# Design review: a nanobody against a Gemmatimonadota DUF4382 protein

The starting design was a 114-residue nanobody that set all three CDRs, and part of its framework, against strands and adjoining loops of a DUF4382 domain-containing protein from a Gemmatimonadota bacterium. All structures and binding effects here were predicted, and none was measured.

Target: MTVGLAALVAAACPYDRLLTSNGGLAISGGGGGSGPDALFFLVQPNDATAGNIITPAIQVEVLDSLRRPDTAYVNAITMSFAVNNVGARLSGTLSVVPVNGIASFGDLVVDKSASGFILRADGPGALTKTSTPFTIFAP

Starting nanobody: QVQLVESGGGLVQVGGSLRLSCVVSGSIFDLYSMGWYRQAPGKRREMVADINRYGTTYYAGSVKGRFTISRDNAKKTSYLQMNNVKPEDTGVYYCRLRNDGNYWGQGTQVTVSS

The predicted pose of the binder on its target:
Amino acid sequence: MTVGLAALVAAACPYDRLLTSNGGLAISGGGGGSGPDALFFLVQPNDATAGNIITPAIQVEVLDSLRRPDTAYVNAITMSFAVNNVGARLSGTLSVVPVNGIASFGDLVVDKSASGFILRADGPGALTKTSTPFTIFAP
Amino acid sequence: QVQLVESGGGLVQVGGSLRLSCVVSGSIFDLYSMGWYRQAPGKRREMVADINRYGTTYYAGSVKGRFTISRDNAKKTSYLQMNNVKPEDTGVYYCRLRNDGNYWGQGTQVTVSS
Repeated sequence: MTVGLAALVAAACPYDRLLTSNGGLAISGGGGGSGPDALFFLVQPNDATAGNIITPAIQVEVLDSLRRPDTAYVNAITMSFAVNNVGARLSGTLSVVPVNGIASFGDLVVDKSASGFILRADGPGALTKTSTPFTIFAP
Repeated sequence: QVQLVESGGGLVQVGGSLRLSCVVSGSIFDLYSMGWYRQAPGKRREMVADINRYGTTYYAGSVKGRFTISRDNAKKTSYLQMNNVKPEDTGVYYCRLRNDGNYWGQGTQVTVSS
């Protein structure tokens, strides 16, 4: 089967399927629509101060295999550390059921300062996704 | 490679207005959030405003009601409209593309004078 000219952007799957130097964005065209959902940090974690809520709210979008919002996704998206070199605790509401395909984490707190924290979003039937690095400053 | 170029900084009188622009070269602007940050002398860099790919906005409390962030996905450009500026708005303003990389502009100076 010959696929015509496809507009390919370098596929980036940060840790679970494909590793590329360009990070976690993949754009694909055509093909059959069955496959796991993808997660996408619509709003990345911002730098914050230890003990304070990370603002703005971190938002994770659930996309189907055709990169459309999966507004029928009903399972909770769970947030955890992917990188945590100082043994910090992530607190707040760590599991959020998406509304219209978007899980919003508005009360997350990290209790120790360091640079280079990375979060991980997980959900049933979806590929895991990591955030960009962020810094938590001392109070 | 992704590059971000700010423009529109300069001297502005207290109570005046200034519009900052950030043009992004690269193929994926419209999939990610765009942020504006500032750093005043002796202070940490802070987020001023953020806008996601659907147009949902966030503002720091110190600028809410005075600043407006917007984006034009066709032009790959983010704007920060600064109204009723105050002396505490003085600083270097950076745009950021919040994608899987660490993409910052080089900054544009805004100086608020009386």

Numbering is sequential along each chain. In CDR1, Tyr32 rested on target Phe40. In CDR2, Asn52, Arg53 and Tyr54 gathered around target Leu42, and target Glu61 took a salt bridge from Arg53 and a hydrogen bond from Tyr54. Binder Tyr58 lay against target Thr55 and Pro56. In CDR3, Arg98 hydrogen-bonded to the backbone of target Gln44, and Asp100 paired with target Lys129. Framework residues Tyr37 and Met47 met target Asn46, and Arg44 reached target Phe137.

## 1. p.Tyr32Gly/p.Arg96Thr

Predicted binding was much weaker for p.Tyr32Gly/p.Arg96Thr than for the start, and the mutant could not be placed reliably. Glycine removed the ring covering target Phe40, whereas Arg96 had only grazed target Asn46, Thr132 and Pro133. Lost aromatic packing was a plausible cause, although either replacement could have contributed.

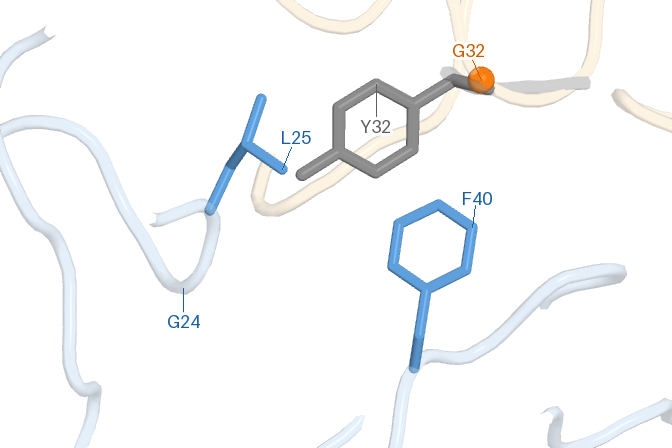
Binder p.Tyr32Gly is overlaid on the earlier pose near target Leu25 and Phe40, with the old side chain gray, the new orange and target residues blue. Only one of the repeated predictions is pictured each time, with dashes for its possible hydrogen bonds; only those that persist from model to model count as bonds in the text.

## 2. p.Tyr32Asp/p.Asn52Gln

With p.Tyr32Asp/p.Asn52Gln, predicted affinity was about unchanged. The nanobody sat differently: position 32 moved from target Phe40 to Thr132, and position 52 left target Leu42 for Val43 and Gln44, hydrogen-bonding to the latter's backbone. The new contacts may have offset the lost ones, and the starting design was retained.

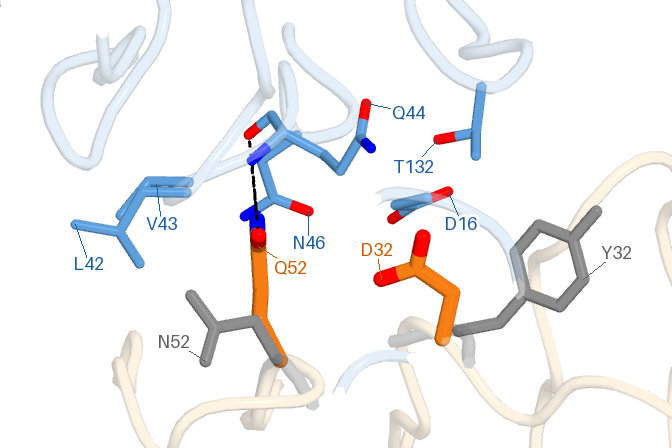
Binder p.Tyr32Asp/p.Asn52Gln is shown near target Val43, Gln44 and Thr132, with the old binder overlaid on the new pose.

## 3. p.Asn99Asp

The replacement p.Asn99Asp was predicted to weaken binding. It put a negative charge where Asn99 had only brushed target Gln44 and Thr132. The mutant's placement was uncertain, and such faint contacts did not explain the loss.

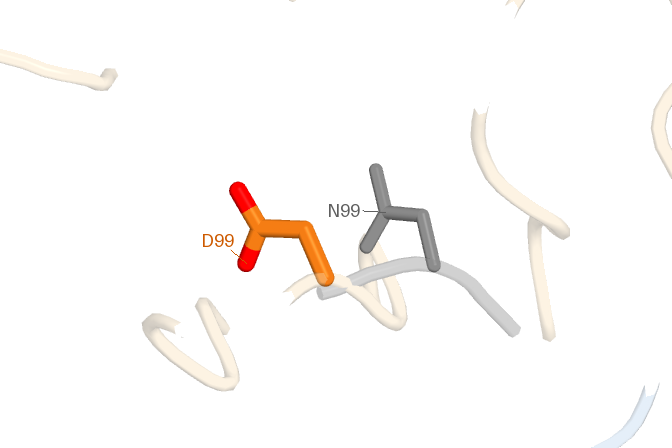
Binder p.Asn99Asp is shown with no target residue close enough to draw.

## 4. p.Asn52Val/p.Arg53Asn/p.Gly101Thr

The mutant p.Asn52Val/p.Arg53Asn/p.Gly101Thr was expected to be a far weaker binder and gave no dependable complex. Short, neutral asparagine could not reproduce the salt bridge from Arg53 to target Glu61. That may have mattered, but the replacements also altered Asn52, against target Leu42, and Gly101, near target Thr132.

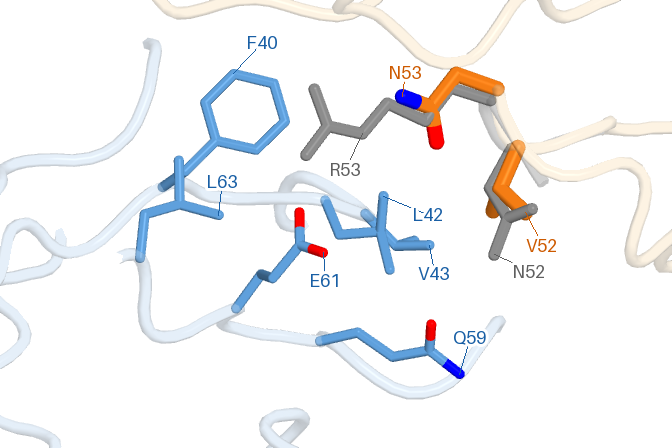
Binder p.Asn52Val/p.Arg53Asn is overlaid on the earlier pose beside target Phe40, Leu42 and Glu61.

## 5. p.Leu31Gln

Predicted affinity was lower with p.Leu31Gln, and the binding geometry was unclear. Leu31 had made only glancing contact with target Phe40 and Arg67. A polar amide may have suited the edge of that aromatic ring less well, though the contacts offered little evidence.

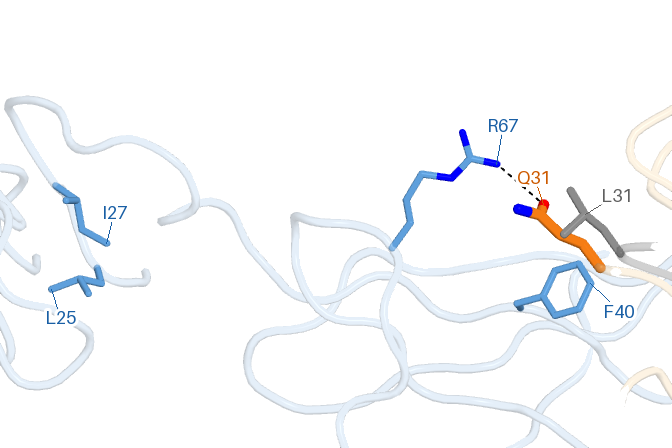
Binder p.Leu31Gln appears with target Leu25, Ile27, Phe40 and Arg67.

## 6. p.Arg98Leu/p.Asn99Thr

Carrying p.Arg98Leu/p.Asn99Thr, the nanobody was predicted to bind much more weakly, with no well-defined orientation. Leucine's side chain could not donate the hydrogen bond that Arg98 had given the backbone of target Gln44. Position 99 had already proved sensitive, however, so both replacements remained suspect.

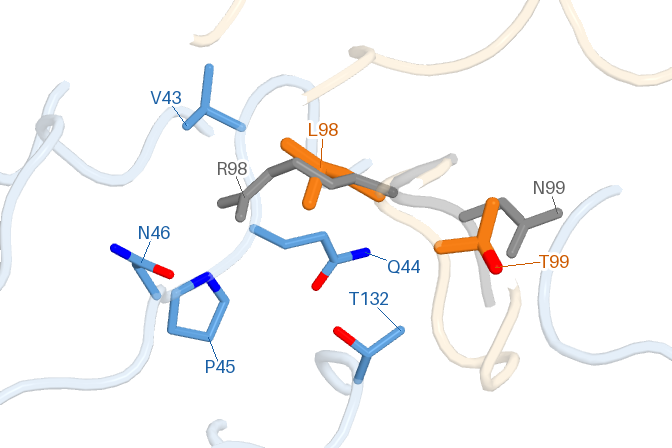
Binder p.Arg98Leu/p.Asn99Thr is superposed on the earlier pose by target Gln44, Pro45 and Thr132.

## 7. p.Tyr54Asn/p.Gly101Ala

The pair p.Tyr54Asn/p.Gly101Ala was predicted to weaken binding greatly, and no trustworthy arrangement emerged. Tyr54 had both covered target Leu42 and hydrogen-bonded to target Glu61, and asparagine was probably too short to do both. Alanine at 101 may also have restricted the CDR3 backbone.

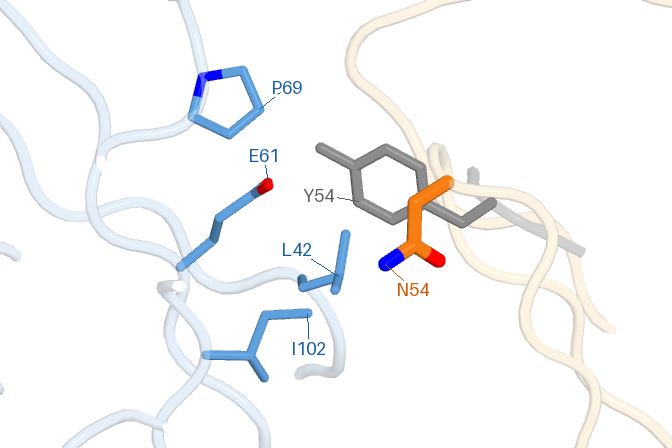
Binder p.Tyr54Asn is drawn with target Leu42, Glu61, Pro69 and Ile102.

## 8. p.Ser33Tyr/p.Asn52Gln

For p.Ser33Tyr/p.Asn52Gln, predicted affinity was far lower, and the fit was unresolved. Ser33 had skimmed target Leu42, while Asn52 had pressed against it. Gln52 had been tolerated in mutant 2, albeit in another pose, so crowding by the bulky tyrosine was a reasonable guess.

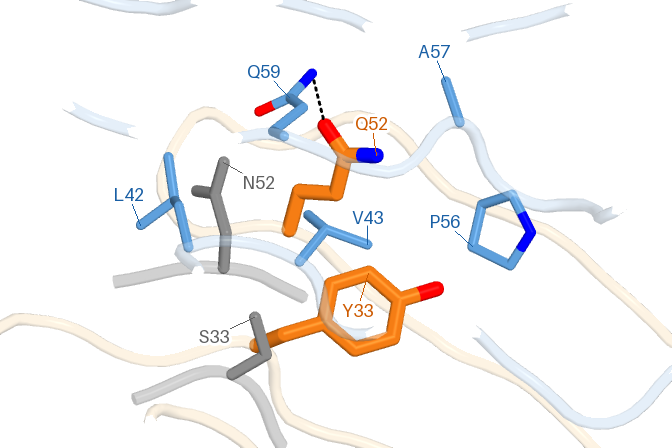
Binder p.Ser33Tyr/p.Asn52Gln appears beside target Leu42, Val43 and Pro56.

## 9. p.Tyr32Gly/p.Arg98Tyr/p.Asp100Gly

Predicted binding was far weaker after p.Tyr32Gly/p.Arg98Tyr/p.Asp100Gly. The mutant gave up the ring on target Phe40, the arginine bonded to target Gln44 and the carboxylate paired with target Lys129. It found no convincing position, and the costs could not be separated. The start remained the best design so far.

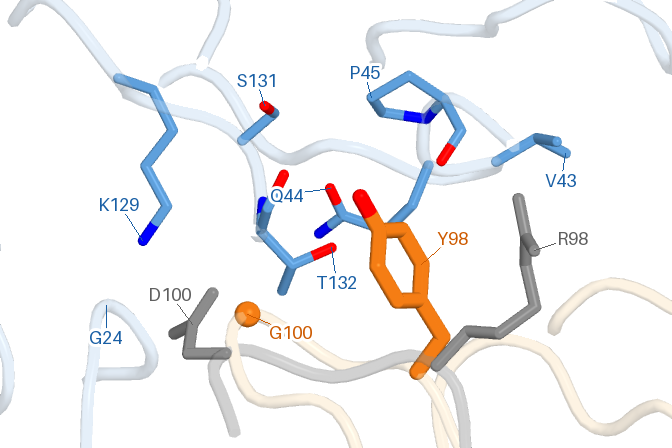
Binder p.Arg98Tyr/p.Asp100Gly is overlaid on the earlier pose near target Gln44, Lys129 and Thr132.

## 10. p.Asn52Tyr/p.Arg98Lys/p.Asn102Asp

The mutant p.Asn52Tyr/p.Arg98Lys/p.Asn102Asp was expected to be a stronger binder and became the best design so far. In a shifted pose, Tyr52 lay on target Val43, whereas Asn52 had met Leu42. Lys98 ran along target Gln44 and Thr132 without the old backbone hydrogen bond. Asp102 reached target Thr132 and Pro133, where Asn102 had held no steady contact.

Elsewhere, binder Arg96 gained a hydrogen bond to the backbone of target Pro133, and binder Met47 left target Pro56. The added ring and closer engagement of the target's Thr132 loop may both have helped. All three replacements were carried forward.

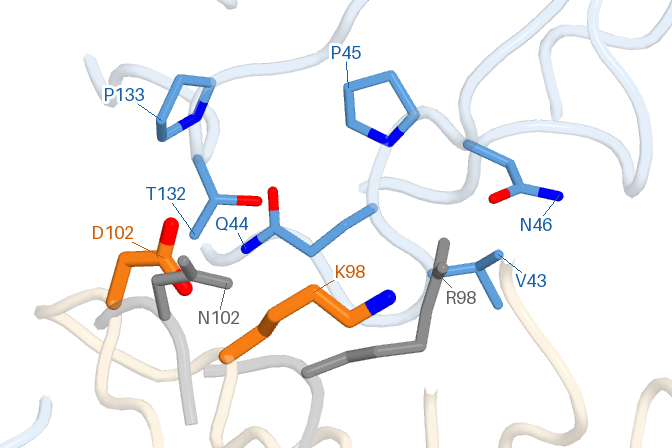
Binder p.Arg98Lys/p.Asn102Asp is shown with target Gln44, Thr132 and Pro133.

## 11. p.Arg96Leu/p.Asp102Gly

Against that new design, p.Arg96Leu/p.Asp102Gly was predicted to bind far more weakly. Arg96's hydrogen bond to target Pro133 disappeared, as did Asp102's packing on the same loop. The nanobody took a different pose, with Leu96 on target Pro36 and Leu127 and Gly102 scarcely reaching target Arg17 and Leu127. This suggested that one or both polar side chains had helped fix its orientation.

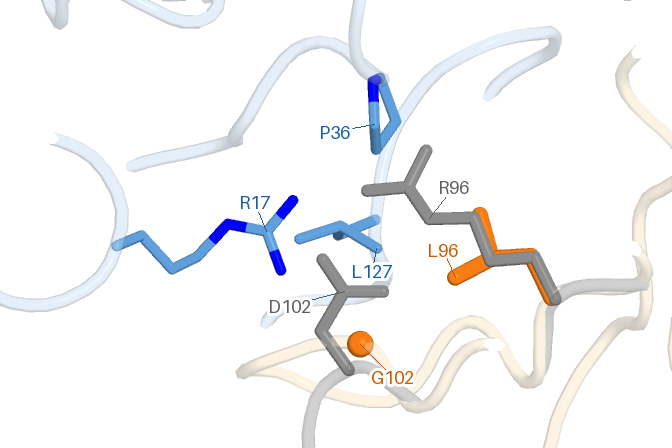
Binder p.Arg96Leu/p.Asp102Gly is shown near target Arg17, Pro36 and Leu127, with the old binder overlaid on the new pose.

## 12. p.Tyr52Phe/p.Tyr54Ile

Predicted affinity was much lower for p.Tyr52Phe/p.Tyr54Ile, whose position on the target was doubtful. Phe52 kept the ring that had met target Val43, but Ile54 lacked both the ring that had covered target Leu42 and the hydroxyl bonded to target Glu61. Position 54 seemed the likelier cause, although it was not tested alone.

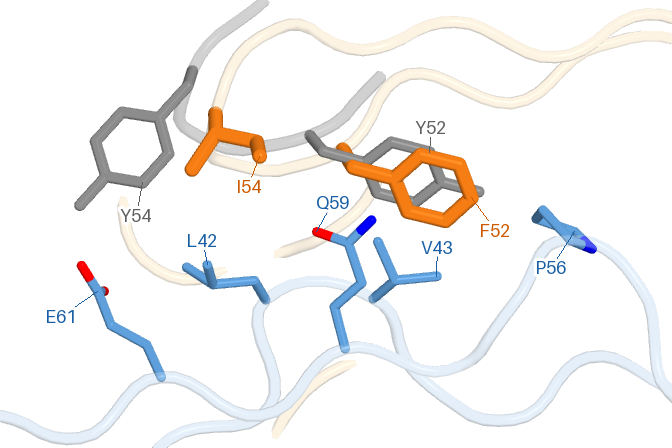
Binder p.Tyr52Phe/p.Tyr54Ile is drawn beside target Leu42, Val43 and Glu61.

## 13. p.Phe29Trp

The single replacement p.Phe29Trp was predicted to strengthen binding and was kept. In CDR1, Phe29 had touched target Leu5, Ala6, Ala7 and Arg67. Trp29 retained target Arg67 and exchanged the N-terminal residues for Leu63. The broader indole may have found firmer support on this strand leucine.

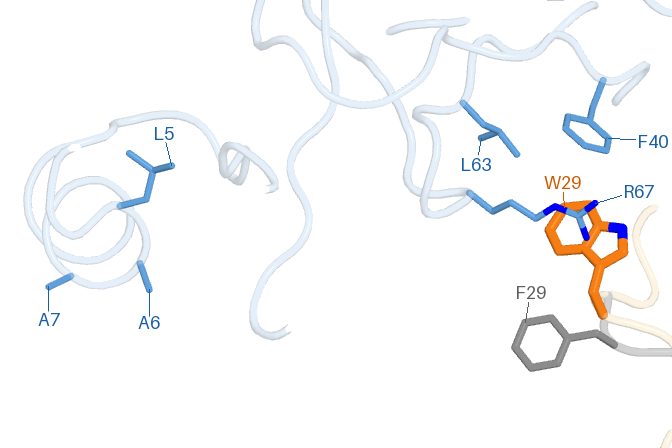
Binder p.Phe29Trp appears with target Leu5, Ala6, Ala7, Leu63 and Arg67.

## 14. p.Ser33Ile/p.Arg53Thr

Adding p.Ser33Ile/p.Arg53Thr made predicted binding much weaker and left the complex poorly defined. Threonine could not keep Arg53's salt bridge to target Glu61, and isoleucine added bulk beside target Leu42. Either could have been costly, echoing mutants 4 and 8.

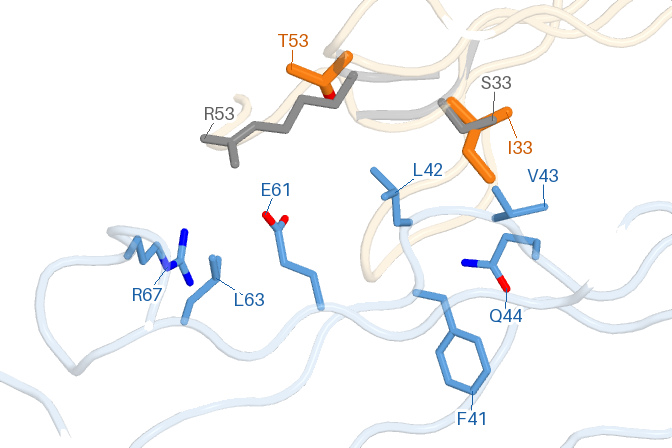
Binder p.Ser33Ile/p.Arg53Thr is superposed on the earlier pose by target Leu42, Glu61 and Leu63.

## 15. p.Lys98Arg/p.Asn99Asp

With p.Lys98Arg/p.Asn99Asp, the nanobody was predicted to bind more tightly, making it the best design so far. The pose shifted, and the restored Arg98 kept lysine's contacts with target Gln44 and Thr132 while adding a hydrogen bond to the backbone of target Pro45. Asp99, like Asn99, hardly met target Gln44. The new bond offered a possible explanation, but Asp99, unfavorable alone in mutant 3, may also have behaved differently in this setting.

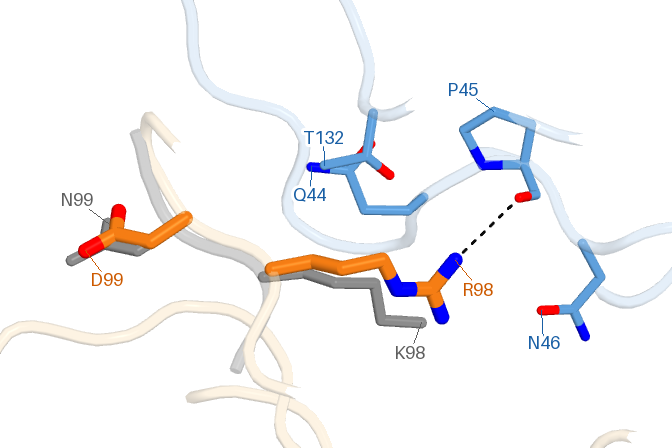
Binder p.Lys98Arg/p.Asn99Asp is shown with target Gln44, Pro45, Asn46 and Thr132.

## 16. p.Tyr52Val

On its own, p.Tyr52Val lowered predicted affinity sharply. Position 52 slid from target Val43 to Leu42 as the pose shifted, binder Tyr58 picked up target Val43, and binder Arg98 lost its bond to target Pro45. Hydrophobicity alone apparently did not suffice, and tyrosine's reach may have kept CDR3 aligned as well.

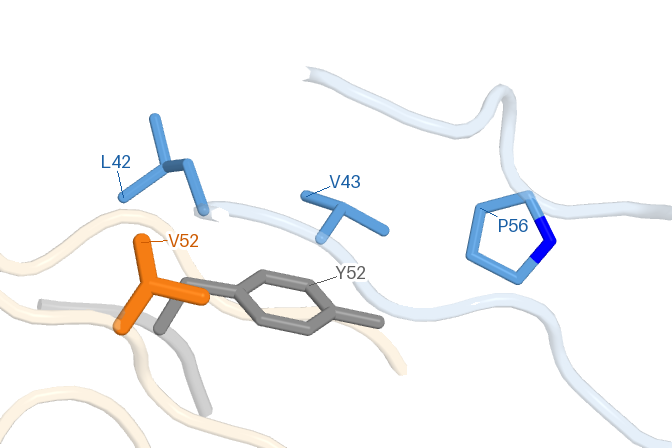
Binder p.Tyr52Val is drawn with target Leu42, Val43 and Pro56.

## 17. p.Tyr32Phe/p.Tyr58Glu/p.Arg98Lys

The mutant p.Tyr32Phe/p.Tyr58Glu/p.Arg98Lys was expected to be a much weaker binder, and its placement was unreliable. Tyr32 had by then acquired a hydrogen bond to target Glu61, which phenylalanine's side chain could not supply. Glu58 substituted a charge for the ring on target Thr55 and Pro56, and Lys98 had earlier lacked the bond to target Pro45. Any of these could have contributed, and none was kept.

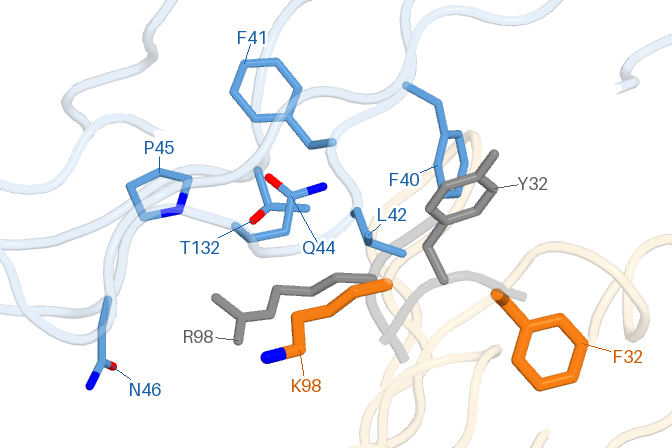
Binder p.Tyr32Phe/p.Arg98Lys appears with target Phe40, Leu42, Gln44 and Pro45.

## The final design and what the target wants

Mutant 15 was the best overall, with a confidently modelled interface and far higher predicted affinity than the start. It carried p.Phe29Trp/p.Asn52Tyr/p.Asn99Asp/p.Asn102Asp.

Final nanobody: QVQLVESGGGLVQVGGSLRLSCVVSGSIWDLYSMGWYRQAPGKRREMVADIYRYGTTYYAGSVKGRFTISRDNAKKTSYLQMNNVKPEDTGVYYCRLRDDGDYWGQGTQVTVSS

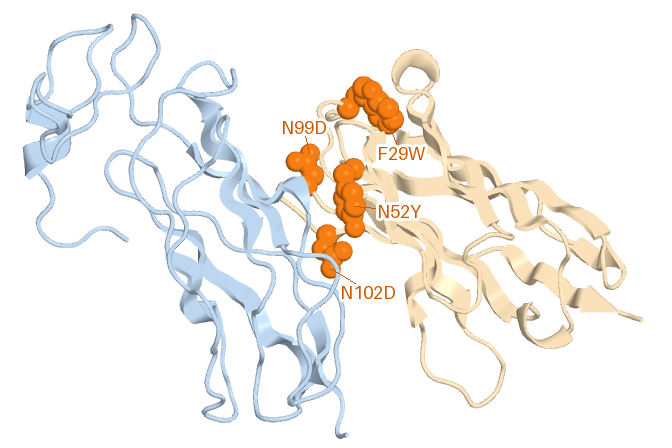
The whole final complex shows the target in pale blue, the binder in pale orange and the side chains that differ from the start as orange spheres.

The predictions favored tyrosines, which combine a broad ring with a hydroxyl, over the target's mixed nonpolar and polar face. Binder Tyr32 covered target Phe40, Phe41 and Leu42, Tyr54 shared target Leu42, and both hydrogen-bonded to target Glu61. Binder Tyr52 lay on target Val43, and Tyr58 on target Thr55 and Pro56. Single replacements directly supported tyrosine over valine at 52 and tryptophan over phenylalanine at 29, although Trp29 was not among the final main contacts.

Toward the target's loops, the predictions favored charged CDR3 residues: Arg98 for the backbone of target Pro45, Asp100 for target Lys129 and Asp102 against target Thr132. Framework Arg44, never varied, stayed on target Phe137.

The predictions argued against glutamine at binder position 31 and, generally, against shrinking the interface tyrosines. On the less direct evidence of combined replacements, they also favored keeping binder Ser33 and Gly101 small and retaining the arginines at 53, 96 and 98.